Engineer: The target is a bacterial regulatory protein of the AsnC/Lrp family, possibly a single domain of it. The site spans parts of its helices, strands and connecting loops.

The target sequence is: MEARAYVLIEAESGKIGEVLTALRAIDGLIAVDAVTGPYDIVATVQTPDPRQIGRLVMSEIHAISGIKRTITCMVIG

The starting antibody Fv is: VH: QVQLVQSGAEVKKPGASVKVSCKASGYTFTSYFMHWVRQAPGQGLEWMGYIYPFVGKTKYNEKFRGKATMTSDTSASTAYMELSSLRSDDTAVYYCARDEFLAHYLDYWGQGTTVTVSS VL: DIVMTQSPSTLSASVGDRVTITCKASQDIKNRLAWYQQKPGKAPKLLISDATTLQSGVPSRFSGSGSGTEFTLTISSLQPDDFATYFCQQHMGGLFTFGQGTKLEIK

Co-folded model of the target and the binder:
């Protein structure tokens, strides 16, 4: 079962550049964009197995220094 | 019964190009990263890059950016690596190897393709 | 780039010996290390993932240990089939880096 998600990422003050660089090194992310709005960065992941999205967030994204919080938005339509 | 079967040995002259193929079977081709690793005669293993066929994303070791081009044909379950502007120090065995999403280790390898560059 | 240094470069041992191969990372790679075996003329074979996880079909005489910057592959009782070159590989920092290899020879 295929899955796509947008991970909304809030960085600590002054850390957006460092967090962007670290996110862009993650092999499982297909896009990483700095954005306007209540979050600083949107990361896009698309996988054949939706469980891989959870593992990516927990094992790769949360390991990055400078992230305040994340919200994972699973695509349903 | 996962298999990666690579194309046969190639002998090329300096300045030519070569395209190595890696046909996958026994698993869902698009669900795995396909890596390319080279081994020069008598030398260790050197990671060249990968393709993620599900979305067509590639990542290259900077040493090989511009030298290697990695592509795939999902309908044929086949990955390709093209080497351009061949020089004698491109003589090596080139392996394809698969990597489960986020595993980051290479669980199955092709048999290797020997590319010899000589005048 | 993270540099992986293996020691020794060459190891001579007899059947039945306990052998140890060490891999040192230039910076903390947590448990993100794999071990491969390569016999002459053949492709590498994955032995151990995530520093300690033995792969299916790999004999139990092989084990991996370590975390951070120093990792060890151990063969508890060397068999004739174990003559090969052994490589470690890290996957931290968005790159895949192999150690230079340890050649295991029979005495």
């Amino acid at each position: 079962m295929e899955a796509r998600a947008y991970v909304l990422i809030e960085a600590e003050s002054g850390k957006i550049g460092e967090v962007l660089t670290a996110l862009r090194a993650i092999d499982g992310l297909i896009a990483v964009d700095a954005v306007t709005g209540p979050y600083d960065i949107v990361a896009t992941v698309q996988t054949p197995d939706p469980r891989q999205i959870g593992r990516l967030v927990m094992s790769e994204i949360h390991a990055i220094s400078g992230i305040k919080r994340t919200i994972t938005c699973m695509v349903i339509g | 019964q996962v298999q990666l079967v690579q194309s046969g040995a190639e002998v090329k002259k300096p300045g030519a190009s070569v395209k190595v193929s890696c046909k996958a079977s026994g698993y869902t081709f698009t669900s795995y990263f396909m890596h390319w690793v080279r081994q020069a005669p008598g030398q260790g293993l050197e990671w060249m890059g990968y393709i993620y066929p599900f979305v067509g994303k590639t990542k290259y070791n900077e040493k090989f950016r511009g030298k290697a081009t990695m592509t795939s044909d999902t309908s044929a379950s086949t990955a390709y690596m093209e080497l351009s502007s061949l020089r004698s120090d491109d003589t090596a065995v080139y392996y394809c190897a698969r990597d489960e999403f986020l595993a980051h280790y290479l669980d199955y390898w092709g048999q290797g393709t020997t590319v010899t560059v000589s005048s | 780039d993270i540099v992986m240094t293996q020691s020794p470069s060459t190891l001579s041992a007899s059947v039945g010996d306990r052998v140890t191969i060490t891999c040192k990372a230039s910076q903390d790679i947590k448990n993100r290390l794999a071990w491969y075996q390569q016999k002459p003329g053949k492709a590498p074979k994955l032995l151990i993932s995530d520093a300690t996880t033995l792969q299916s079909g790999v004999p139990s005489r092989f084990s991996g240990s370590g975390s951070g910057t120093e990792f060890t592959l151990t063969i508890s009782s060397l068999q004739p089939d174990d003559f090969a070159t052994y490589f470690c590989q890290q996957h931290m920092g968005g790159l895949f880096t192999f150690g230079q290899g340890t050649k295991l020879e029979i005495k």

Analyst: All structures and outcomes here come from computation, not measurement. Numbering runs sequentially along each chain, without an antibody scheme. Each candidate is compared with the parent, the best design so far.

Engineer: What does heavy-chain F101K do in CDR-H3?

Analyst: Predicted binding is reduced. An aromatic ring gives way to a flexible, positively charged side chain. Neither the starting design nor this candidate has a reliable placement on the target, so contacts cannot explain the result.

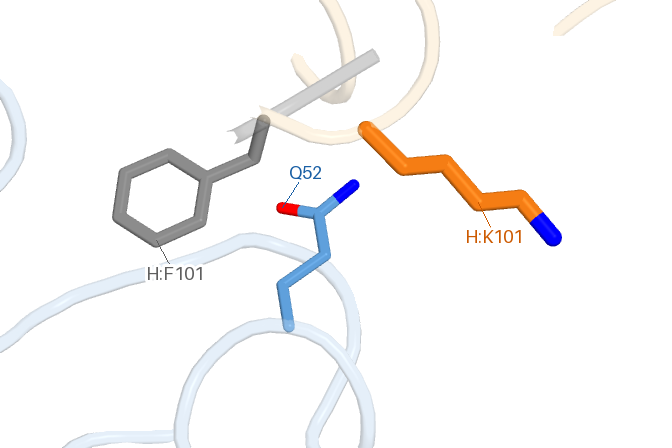
Heavy-chain F101K is shown near target Q52, with the old binder laid onto the new pose, the old side chain gray, the new one orange and the target blue. Each close-up shows one of several predicted models, with close polar atoms joined by dashes; the text counts only contacts that most of the models share.

Engineer: And heavy-chain V55G, in CDR-H2?

Analyst: It is expected to hurt. Glycine removes a branched hydrophobic side chain and may loosen the loop, though the binding geometry remains uncertain.

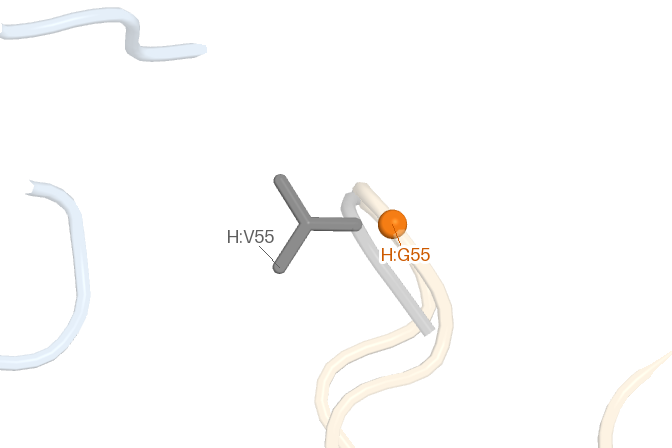
Heavy-chain V55G is shown with the old binder laid onto the new pose and no target residue close enough to draw.

Engineer: What about its neighbor, heavy-chain F54H?

Analyst: Predicted binding is weaker. Histidine keeps a ring but is smaller and more polar. Lost hydrophobic surface might matter, but there are no dependable contacts to confirm it.

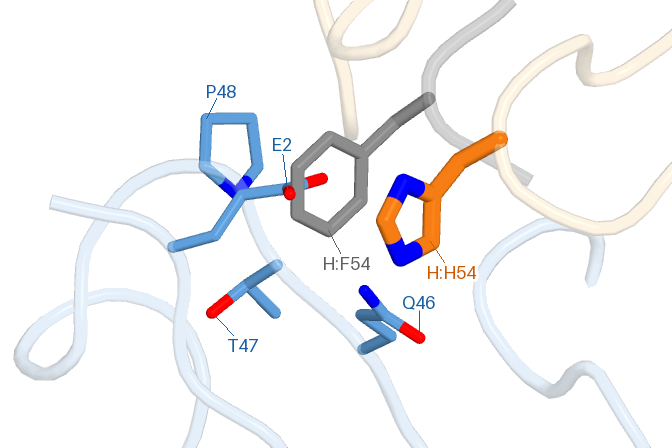
Heavy-chain F54H appears with target E2, Q46, T47 and P48.

Engineer: Suppose heavy-chain F33Y/V55I changes CDR-H1 and CDR-H2 together?

Analyst: The pair is computed to be unfavorable. One substitution adds a hydroxyl and the other enlarges a branched side chain. The pose stays unresolved, and neither can be blamed alone.

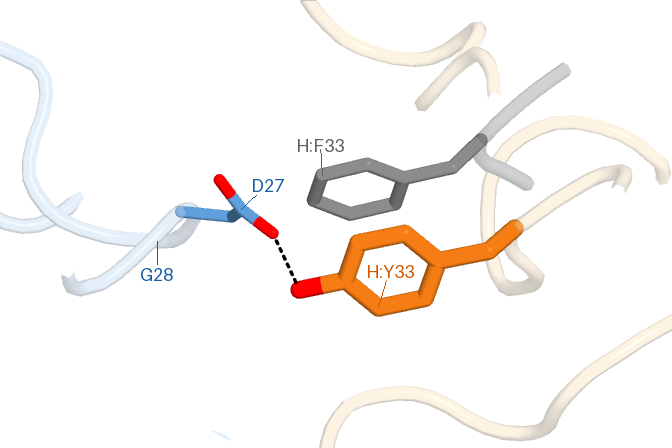
Heavy-chain F33Y appears with target D27 and G28.

Engineer: How does heavy-chain F33Y/H104R fare?

Analyst: It is expected to be a weaker binder. The same tyrosine now accompanies a long, positive side chain in CDR-H3. Both pairs containing F33Y lose ground, but neither isolates it or gives a trustworthy interface.

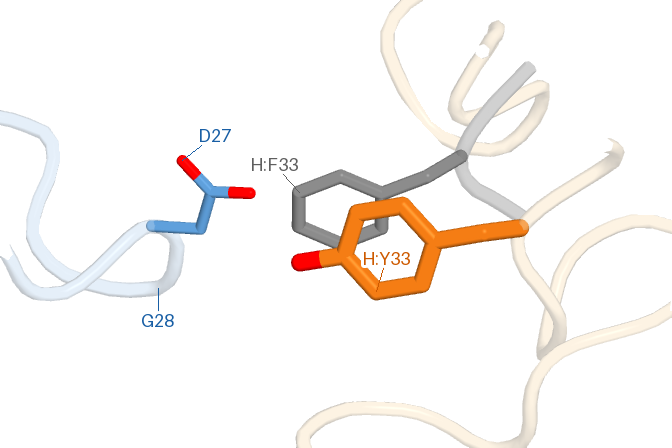
Heavy-chain F33Y, from the F33Y/H104R candidate, is drawn beside target D27 and G28.

Engineer: What happens with heavy-chain V55L?

Analyst: Predicted binding is reduced. Both glycine and the larger leucine fall short of valine, which suggests a preference for its size or branching, although the placement is too uncertain to show why.

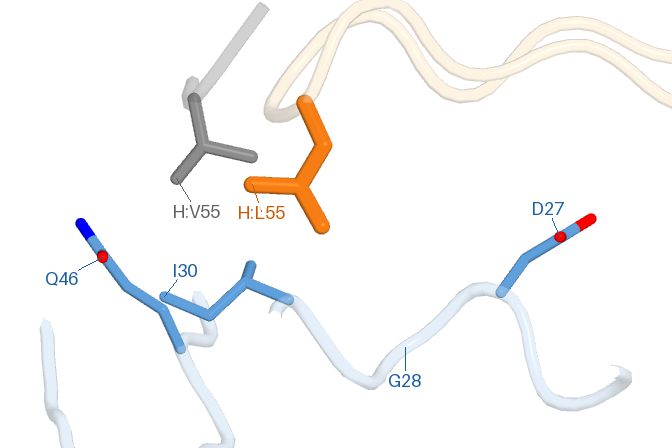
Heavy-chain V55L is shown with target D27, G28, I30 and Q46.

Engineer: And heavy-chain S31M, in CDR-H1?

Analyst: Predicted binding is essentially unchanged. Trading a small polar side chain for a longer hydrophobic one does not settle the pose, and the parent keeps serine.

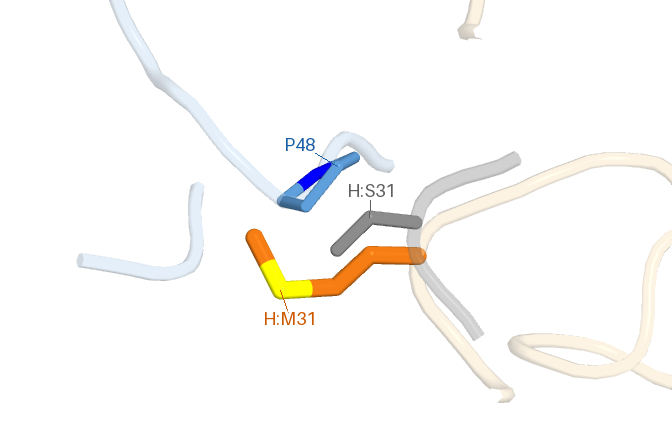
Heavy-chain S31M is drawn near target P48.

Engineer: What does heavy-chain Y50H do in CDR-H2?

Analyst: It is computed to be about neutral. The smaller ring brings no well-defined interface, so the starting design remains the parent.

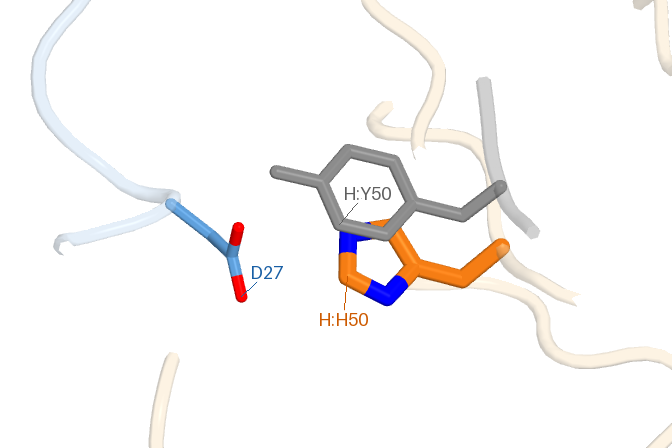
Heavy-chain Y50H appears beside target D27.

Engineer: What about heavy-chain K57E/H104R?

Analyst: Together they are expected to hurt. K57E reverses a charge in CDR-H2, which could be unwelcome near acidic target residues. That is only an inference, since the pose is doubtful and H104R comes along too.

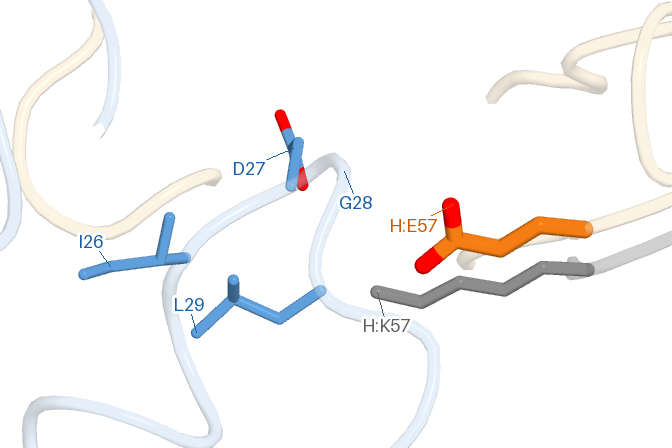
Heavy-chain K57E is shown with target I26, D27, G28 and L29.

Engineer: How does heavy-chain F33R compare?

Analyst: Predicted binding is improved. Where phenylalanine has no reliably modelled contacts, arginine forms a salt bridge with D27 in a target loop. Pairing with that carboxylate plausibly anchors the antibody. This candidate becomes the parent.

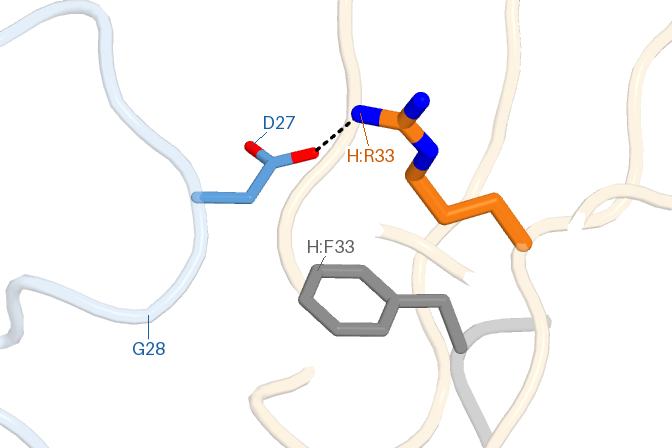
Heavy-chain F33R is drawn with target D27 and G28.

Engineer: On that parent, what does heavy-chain F101K/H104P do?

Analyst: Predicted binding is much weaker. In the parent, heavy-chain F101 rests against target D27, G28, T47 and L56, while heavy-chain H104 hydrogen-bonds to target E60. With both replaced, the pose becomes unreliable. Lysine probably suits that partly hydrophobic patch poorly, and proline cannot supply histidine's side-chain hydrogen bond, but their shares of the loss are unknown. Neither is kept.

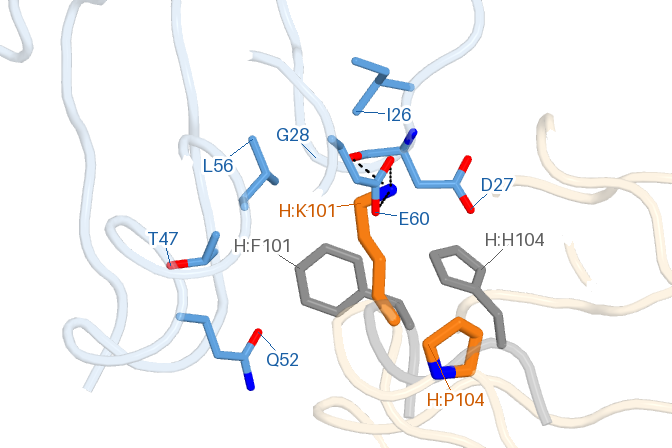
Heavy-chain F101K/H104P appears with target I26, D27, G28, T47, Q52, L56 and E60.

Engineer: And light-chain G93D, in CDR-L3?

Analyst: It is expected to help. Neither glycine nor aspartate makes a persistent contact with the target, and elsewhere heavy-chain F101 loses its contact with target D27. These contacts do not explain the gain, though aspartate might restrict the loop's flexibility. The new parent carries it alongside heavy-chain F33R.

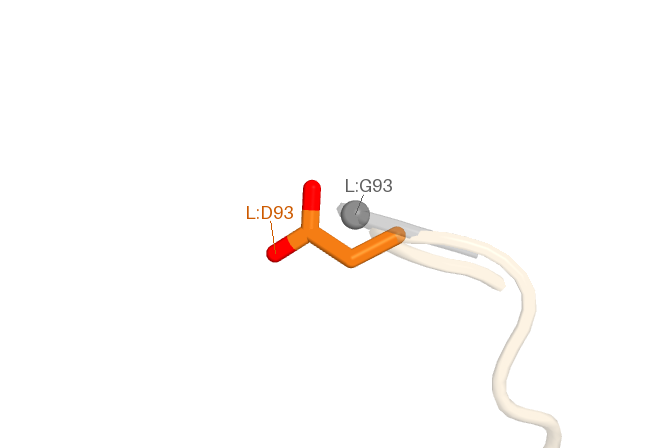
Light-chain G93D is shown with no target residue near enough to draw.

Engineer: What comes of heavy-chain F54Y?

Analyst: It is computed to be strongly unfavorable. Either ring lies against target E2, Q46, T47 and P48, and tyrosine adds a hydrogen bond to E2. However, heavy-chain F101 loses contact with target T47. The hydroxyl may shift the fit at a cost to neighboring packing, though that hardly accounts for so large a drop. Phenylalanine stays.

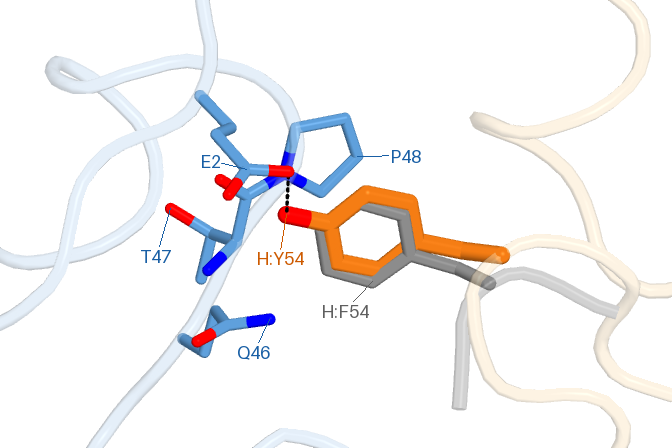
Heavy-chain F54Y is drawn with target E2, Q46, T47 and P48.

Engineer: What about heavy-chain R33F/D99R, which restores the CDR-H1 phenylalanine and puts arginine in CDR-H3?

Analyst: Predicted binding is much stronger. In the parent, heavy-chain R33 forms the salt bridge to target D27, while heavy-chain D99 has no lasting target contact. Now R99 supplies that bridge, and both it and F33 press against D27.

Nearby, heavy-chain Y52 gains contact with target I30 and a hydrogen bond to the backbone of target Q46, which heavy-chain V55 now also touches. Heavy-chain Y52 and K57 give up their packing against target D27, and heavy-chain S31 leaves target P48.

Replacing an acid with a base may make the surroundings more hospitable to D27 while the ring helps enclose it, but the credit belongs to the pair. This becomes the parent.

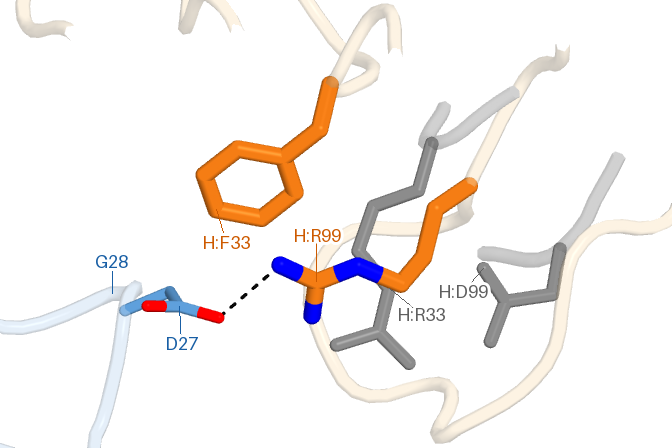
Heavy-chain R33F/D99R appears with target D27 and G28.

Engineer: How does heavy-chain F54Y behave in this background?

Analyst: Predicted binding is about unchanged. Tyrosine again keeps the contacts with target E2, Q46, T47 and P48 and adds a hydrogen bond to E2. This time heavy-chain F101 retains target T47, which may be why the substitution is tolerated. The extra bond brings no evident benefit, so the parent stays.

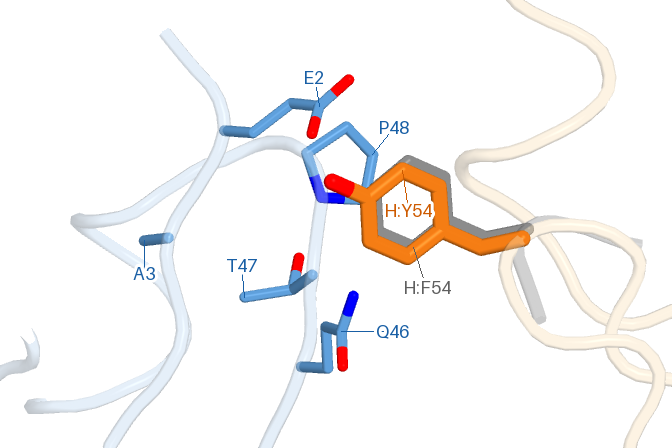
Heavy-chain F54Y is shown with target E2, A3, Q46, T47 and P48.

Engineer: Which design is best overall?

Analyst: The one carrying heavy-chain D99R and light-chain G93D, with heavy-chain F33 restored. It is expected to be a much stronger binder than the start, and its interface is confidently modelled.

Its sequence is: VH: QVQLVQSGAEVKKPGASVKVSCKASGYTFTSYFMHWVRQAPGQGLEWMGYIYPFVGKTKYNEKFRGKATMTSDTSASTAYMELSSLRSDDTAVYYCARREFLAHYLDYWGQGTTVTVSS VL: DIVMTQSPSTLSASVGDRVTITCKASQDIKNRLAWYQQKPGKAPKLLISDATTLQSGVPSRFSGSGSGTEFTLTISSLQPDDFATYFCQQHMDGLFTFGQGTKLEIK

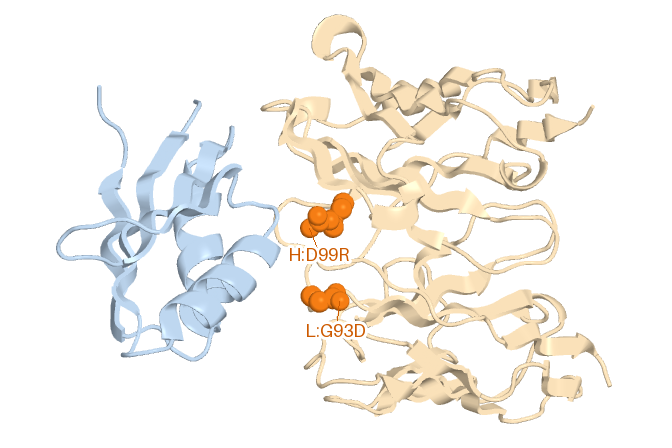
The whole final complex shows the target in pale blue and the binder in pale orange, with side chains that differ from the start as orange spheres.

Engineer: So what does this target want from a binder?

Analyst: The predictions favor surrounding target D27 with positive charges and hydrogen-bond donors. Heavy-chain R99 and K59 form salt bridges to it, heavy-chain Y50 and light-chain H91 add hydrogen bonds, and heavy-chain F33 provides an aromatic wall. Heavy-chain K57 hydrogen-bonds to the backbone of target D27 and L29.

They also favor aromatic and hydrophobic side chains beside that cluster. Heavy-chain Y52 meets target I30, heavy-chain F54 covers target E2 and Q46 through P48, and heavy-chain V55 touches target Q46. Heavy-chain F101 lies across target G28, T47, Q52 and L56, with heavy-chain L102 against target R55 and L56. Target E60 takes a hydrogen bond from heavy-chain H104 and a salt bridge from light-chain R32. Several of these roles rest on the modelled structure alone, and light-chain D93 is favored without a steady contact.

On the heavy chain, the predictions argue against lysine at 101, histidine at 54, and glycine or leucine at 55. Reversing the charge at 57 or replacing H104 is suspect, though seen only in pairs. Tyrosine at 54 is neutral or very costly depending on the parent, so an added hydrogen bond needs to be judged together with the packing around it.